# Reshaping a minibinder for a Rhodanobacter response regulator

A phenylalanine in a loop, offering both an aromatic ring and a backbone open to hydrogen bonding, was the landmark of our site. It belonged to a DNA-binding NarL/FixJ family response regulator from an unclassified Rhodanobacter.

Here is the target, possibly one domain of that protein: MNDRLVALIVEDDPGVRGTLVLFVESFPDVDILTAAGFQQASAMIATVARIDLLLCDVMLPGSLSGIDIAEAVAQTHPAAAIVIMSADPQEEIAGLTDRFIFMQKPFGIAELTDVIDNAFLRLRSD

And here is the 90-residue starting minibinder: MSRERERELKRYLRRLLREFAEHGGAAFIAYARKVLEKLPKEDRRFIIERLRKWEDLLPTIQYLFFGVPPDPPDIEEVRRELRELIEEFE

Structure prediction before any mutation:
């Protein structure tokens, strides 16, 4: 039985992206996809069978934002947990809805751990 | 490697990250040493491969999870100590 969590991490800074990968891969039974921007993320969203968790930075290069990616994931993978990350306060981010989980950087390890644990609980619901 | 063994080894990795995050570089190195001393040789390789990736990421780990503290640990000293520890056990 495949009970692996599929996580998509969208972040243009390679150090931050690598750190998020390092943290998420410390959980058992995860598969990680990474993208540095909208076009790469969009291609993955369209082609993979399932995304269970999105970690996406609001600020990405180009004219489209992490909110555009979050909306695409919400439409094509409706069961996914969607996390929007930003250095800015929640009140300054246009397009946030109660469908998205917001995390302001820096965020504690405990906060991100809770999100991942909840995504696993949803995946493995009895 | 079995699924249960991988879960056990990953539990050490999560605790290592927590030690760095909550208690700083010295605690991180001390716990890493305890883990490597405890594990059989084949399991050490699993931990070491990941610690090598961590060496380059320590400044970003500090920034992302802690912000910029007024008295940050000497990341270059921690990186050197980590490199020396890895070399001792590889």
């Amino acid at each position: 039985m495949n009970d692996r969590l599929v996580a998509l991490i969208v972040e243009d800074d390679p150090g931050v992206r690598g750190t998020l990968v390092l943290f998420v891969e410390s959980f058992p039974d995860v598969d990680i996809l990474t993208a540095a921007g909208f076009q790469q993320a969009s291609a993955m969203i369209a082609t993979v069978a399932r995304i269970d968790l999105l970690l996406c930075d609001v600020m990405l290069p180009g004219s489209l934002s992490g909110i555009d990616i979050a909306e695409a994931v919400a439409q094509t993978h409706p069961a996914a947990a969607i996390v929007i990350m930003s250095a800015d306060p929640q009140e300054e981010i246009a397009g946030l809805t109660d469908r998205f989980i917001f995390m302001q950087k820096p965020f504690g390890i405990a906060e991100l751990t809770d999100v991942i644990d909840n995504a696993f609980l949803r995946l493995r619901s009895d | 490697m079995s699924r249960e063994r991988e879960r056990e080894l990953k539990r050490y990795l999560r605790r290592l990250l927590r030690e760095f995050a909550e208690h700083g570089g010295a605690a991180f190195i001390a716990y890493a040493r305890k883990v490597l001393e405890k594990l059989p040789k084949e399991d050490r390789r699993f931990i070491i491969e990941r610690l090598r990736k961590w060496e380059d990421l320590l400044p970003t780990i500090q920034y992302l999870f802690f912000g910029v503290p007024p008295d940050p640990p000497d990341i270059e000293e921690v990186r050197r100590e980590l490199r020396e520890l890895i070399e001792e056990f590889e």

Every structure and binding change came from a model's prediction of the interface, not from measurement.

Let's get our bearings. On binder helix 3, L64 hydrogen-bonded backbone to backbone with that phenylalanine, the target's F107, while L57, T60 and I61 lay along a target helix. Binder helix 1 ran from the target's hydrophobic I109 and F23 to its acidic D3 and D29. Each step began from the running best.

## 1. L57V

With L57V, the modelled interface deteriorated. The leucine on binder helix 3 had rested against the target's G15 and G18, whereas valine only grazed G15, T19 and L22. Glycines leave a shallow hollow on a helix, and valine was probably too short to reach into it. Leucine stayed.

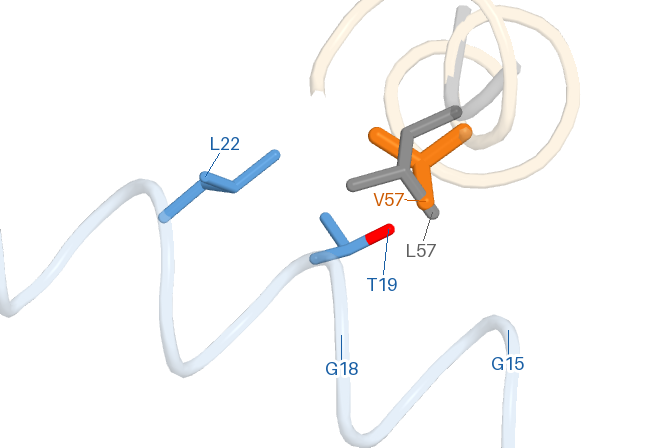
L57V beside G15, G18, T19 and L22, with the old side chain gray, the new one orange and target residues blue. In every panel, a dashed line is a polar contact in that particular model; the description keeps to bonds found in a majority of the models.

## 2. R14M

R14M made no real difference in silico and was not kept. On binder helix 1, arginine had touched the target's S26 and F27 and hydrogen-bonded to the S26 backbone. Methionine gave up that bond and leaned on F23 and F27, perhaps an even trade of polar for hydrophobic contact.

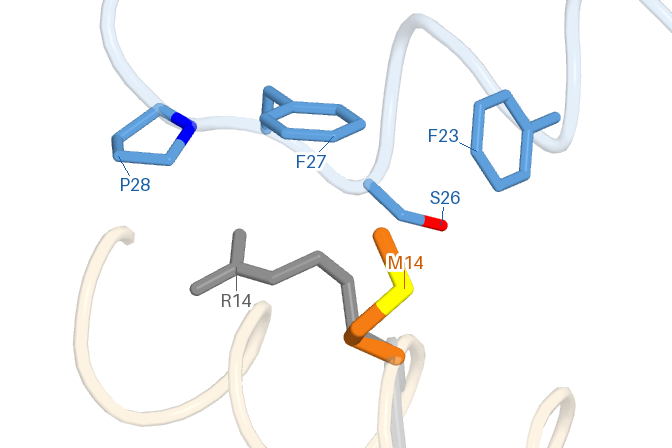
R14M near target residues F23, S26, F27 and P28.

## 3. I61N and F65M

Together, I61N and F65M left predicted binding about level, so neither was adopted. Asparagine lost isoleucine's contact with the target's T19. In the binder loop after helix 3, phenylalanine had met the target's F23, F107, I109 and L112; methionine met L20 and F107. Binder K53 also reached target L22, but the contacts did not clearly explain this tolerance.

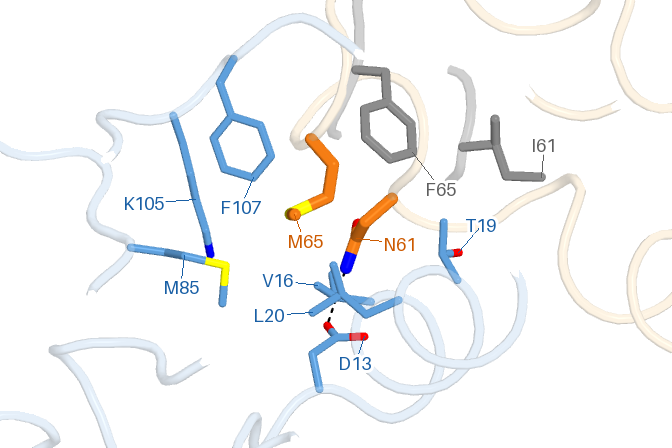
I61N and F65M, with target residues including T19, L20 and F107.

## 4. L17G and I61L

The pair L17G and I61L underperformed the running best in silico. On binder helix 1, L17 had covered the target's L22, F23 and I109, and glycine merely brushed I109. Leucine at 61 still touched target T19. Uncovering a hydrophobic patch with a helix-loosening glycine seemed the likelier cause, though the substitutions were not separated.

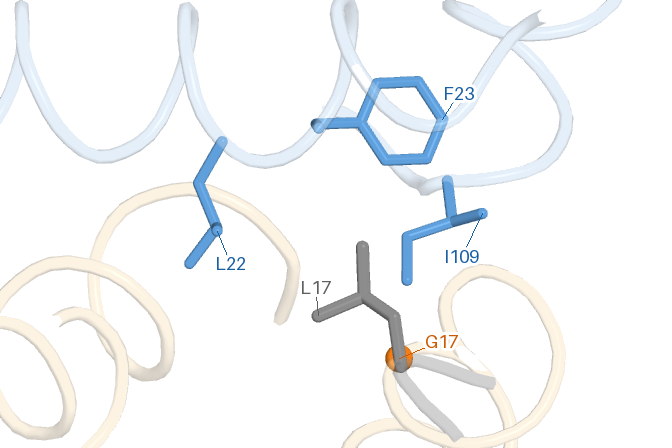
L17G facing the target's L22, F23 and I109.

## 5. L57M and L64K

Combining L57M with L64K gave what was expected to be a weaker binder, and both were dropped. Methionine kept the target's G15 and G18 and added T19 and L22. Binder L64 had nestled among the target's V16, T19, L20, K105 and F107; lysine retained V16 and formed a salt bridge with D13, losing the backbone bond to F107. The charge pair may have been poor compensation for leaving that pocket.

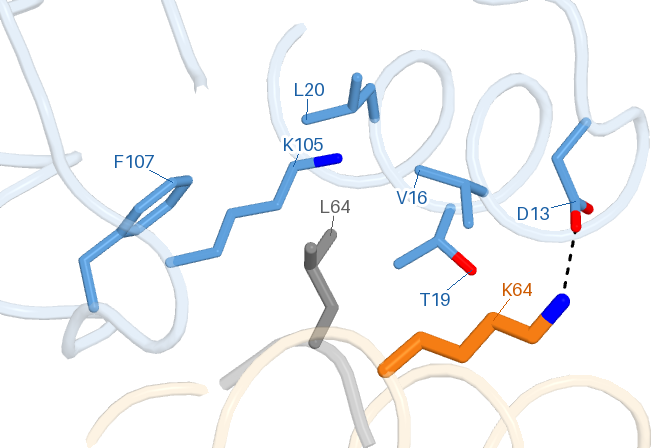
L64K among target residues D13, V16, T19, L20, K105 and F107.

## 6. K10L

After K10L, the modelled interface held steady, and the running best stood. Lysine on binder helix 1 had touched the target's S26 and donated hydrogen bonds to the backbone at E25 and F27. Leucine lay against S26 and P28, while binder K53 gained a salt bridge with target E25, possibly offsetting the lost bonds.

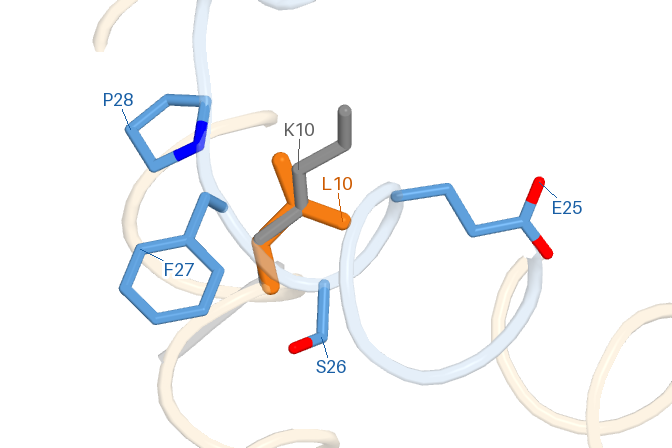
K10L alongside the target's E25, S26, F27 and P28.

## 7. L57R and L64I

L57R and L64I came next, and the modelled interface deteriorated. Arginine left the target's G15 and stretched across G18, T19 and L22. Isoleucine preserved the backbone bond with target F107 but lost L20 and K105. Branching close to the backbone may have suited the pocket less well, although a charge beside L22 could also have hurt. Neither was retained.

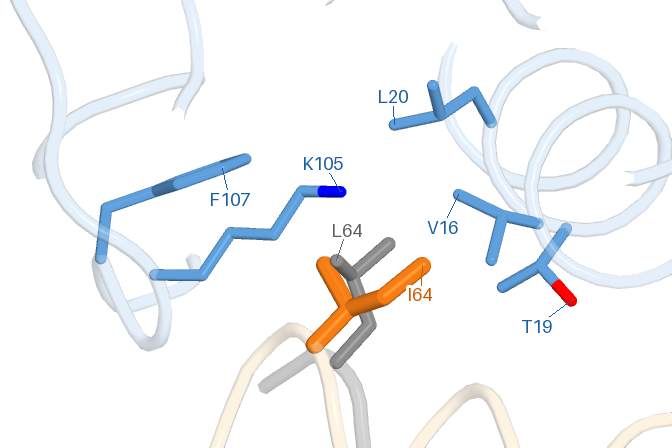
L64I with target residues V16, T19, L20, K105 and F107.

## 8. D56E

D56E outperformed the starting design in silico and became the running best. Neither aspartate nor glutamate at this position on binder helix 3 had any lasting contact with the target, so the contacts offered no explanation. Glutamate generally favors helices more than aspartate does, and it might have steadied the segment carrying binder L57.

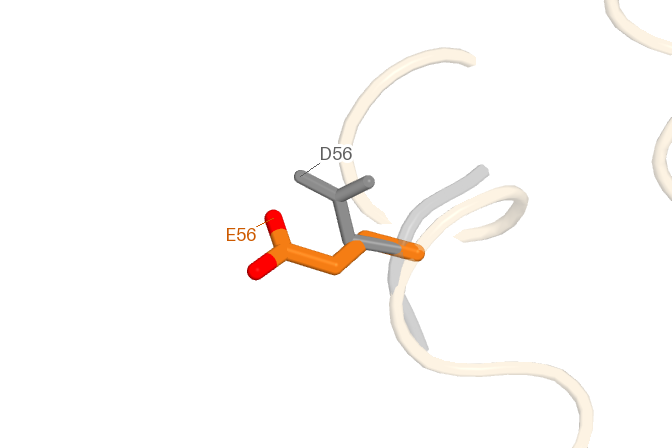
D56E, with no target residue near enough to draw.

## 9. R7E

The R7E variant was expected to be a weaker binder than the running best. Both side chains touched the target's P28 from binder helix 1, but only arginine formed a salt bridge with D29. Reversing the charge put an acid near an acidic part of the target, plausibly turning attraction into repulsion. Arginine remained.

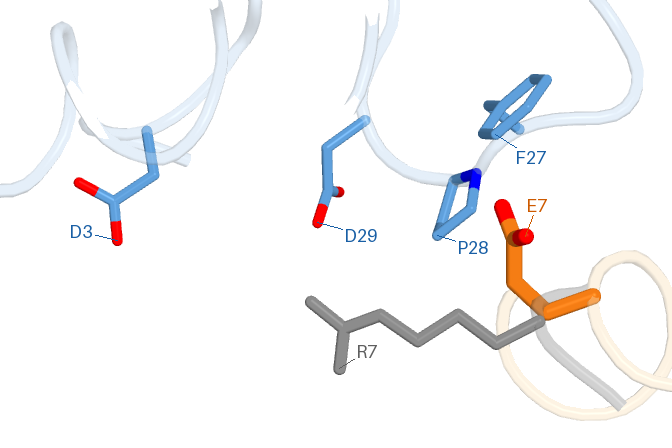
R7E near the target's D3, F27, P28 and D29.

## 10. W54M

With W54M, the modelled interface improved, and the substitution joined D56E in the running best. Tryptophan and methionine each touched the target's L22 from binder helix 3. The gains lay nearby: binder L17 and R50 picked up contact with L22, and binder L13 reached target S26. A slimmer, flexible side chain may have let its neighbors settle closer.

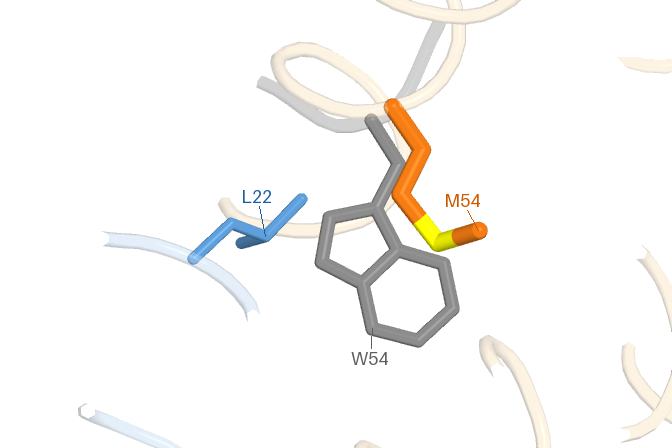
W54M next to target residue L22.

## 11. I61R

I61R underperformed in silico by a wide margin. Isoleucine had rested on the target's T19, while arginine found no stable partner. Binder L17 and M54 also lost target L22, and binder T60 lost target V16. Since losing the T19 contact had been tolerated in step 3, the likelier problem was a long, charged side chain unsettling its surroundings. Isoleucine stayed.

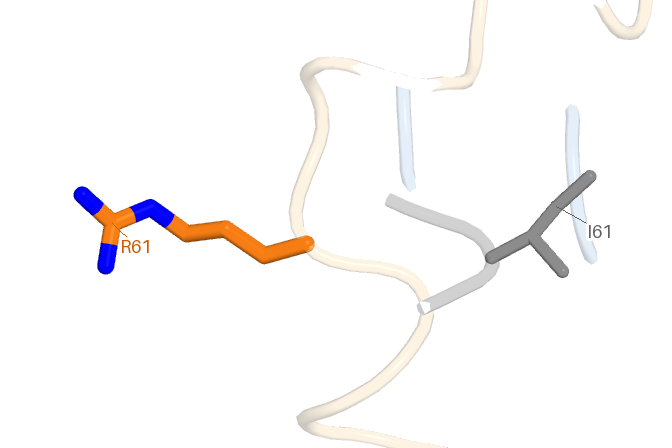
I61R, with the old binder laid onto the new pose and no target residue close enough to draw.

## 12. K10Y

K10Y yielded a design expected to be a weaker binder, and it was set aside. In the running best, lysine hydrogen-bonded to the target's E25 backbone and touched S26. Tyrosine lay against both without that bond, and binder L13 and R50 lost their contacts with target S26 and L22, respectively. The ring may have disturbed the local fit.

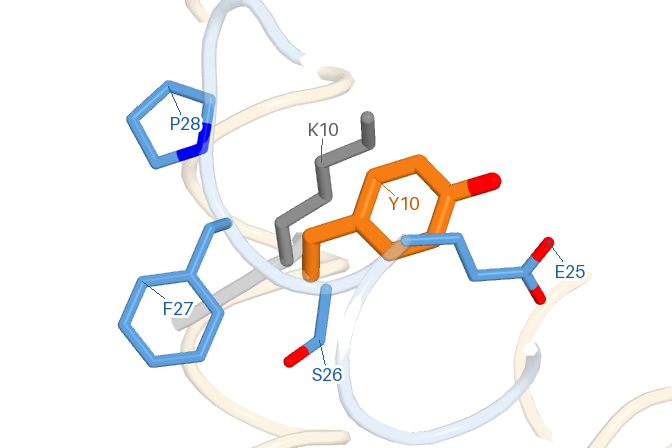
K10Y beside target residues E25, S26, F27 and P28.

## 13. R7F and L64W

When R7F was paired with L64W, the modelled interface deteriorated sharply. Phenylalanine kept the target's P28 but forfeited the D29 salt bridge. Tryptophan held the backbone bond with target F107, reached M85 and lost T19. The missing charge echoed step 9, and the large indole may have strained the pocket, but their shares could not be told apart. Both were discarded.

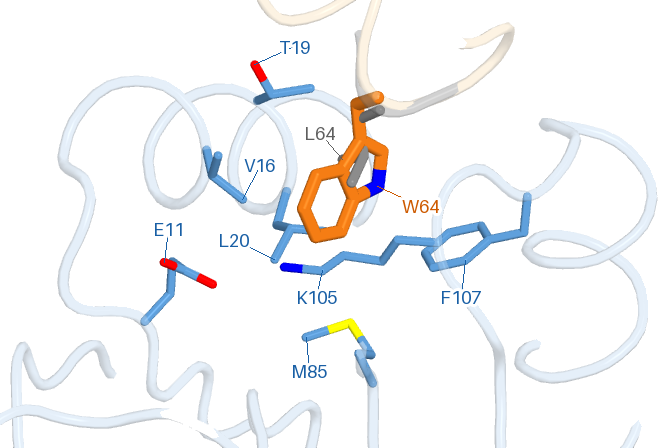
L64W among target residues including V16, T19, L20, M85 and F107.

## 14. V78T

V78T performed about like the running best in silico and was not carried forward. This position lay on binder helix 4, where neither valine nor the similarly shaped, more polar threonine engaged the target. Contacts elsewhere were unchanged too.

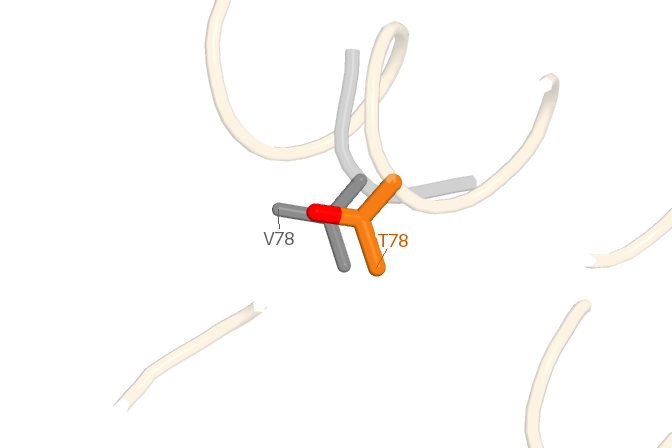
V78T, with no target residue within drawing distance.

## 15. K10I

The substitution K10I underperformed in silico, so lysine remained. Isoleucine touched the target's S26 and F27 but could not bond to the E25 backbone; new contacts from binder L13 and K53 to E25 did not rescue it. Leucine had lost that bond without penalty in step 6, so side-chain shape or the intervening substitutions probably mattered as well.

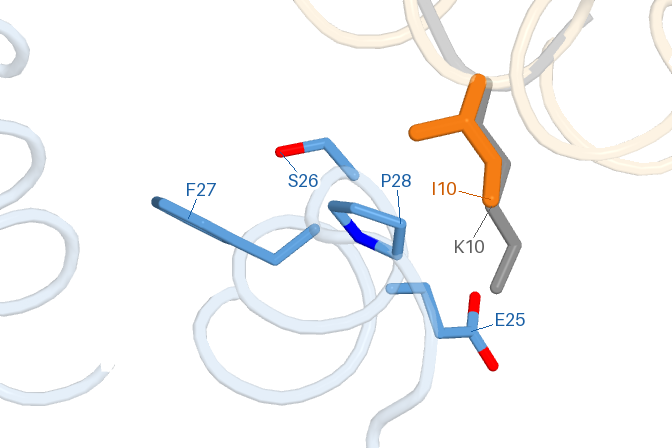
K10I against the target's E25, S26, F27 and P28.

## 16. T60S and F66K

With T60S and F66K, the modelled interface improved, and both were kept. Serine on binder helix 3 retained the target's G15 and released V16, while binder Y63 gained V16 and K105. In the binder loop, F66 had only skimmed target P106; lysine settled against P106 and F107 and added a backbone-to-backbone hydrogen bond with F107. Binder A21 and F65 lost target I109 and L112, respectively. Closer pairing of the loops may have outweighed such losses, but neither substitution was tested alone.

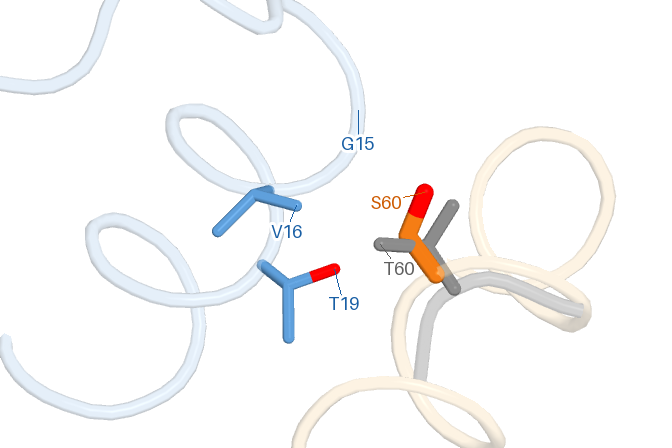
T60S near target residues G15, V16 and T19.

## What this target wants from a binder

The overall best design carried W54M, D56E, T60S and F66K. Its interface was confidently predicted, and it was expected to be a far stronger binder than the start.

Here is its sequence: MSRERERELKRYLRRLLREFAEHGGAAFIAYARKVLEKLPKEDRRFIIERLRKMEELLPSIQYLFKGVPPDPPDIEEVRRELRELIEEFE

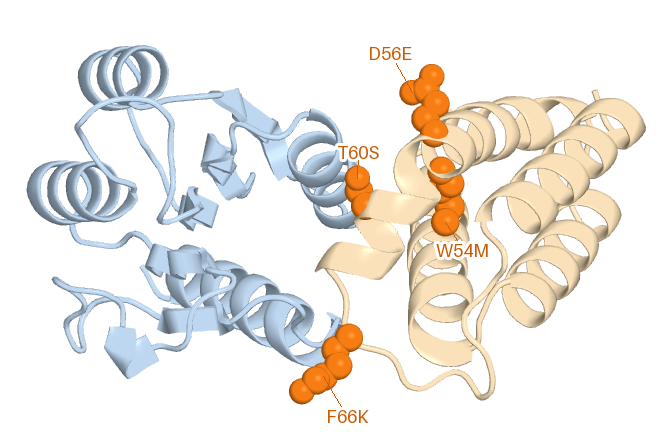
The final complex, with the target pale blue, the binder pale orange and the side chains changed by W54M, D56E, T60S and F66K as orange spheres.

So what should we take away? Around the target's F107, the predictions favored backbone hydrogen bonds from binder positions 64 and 66, with leucine at 64 filling the pocket by target V16 and L20, and a hydrophobic residue at 65. Designs with lysine, isoleucine or tryptophan at 64 all fell behind, though each carried another substitution.

Along the target helix, they favored leucine at binder 57 over the glycine hollow, an uncharged residue at 61, and probably a substantial hydrophobic side chain at 17. Methionine at 54, glutamate at 56 and the pairing of S60 with K66 were also preferred, the first two perhaps acting indirectly.

At the polar end, they favored arginine at binder 7, facing target D29, and nothing tried at binder 10 surpassed lysine. The clearest things to avoid, by these predictions, were arginine at binder 61, an acid at 7, valine at 57, and tyrosine or isoleucine at 10.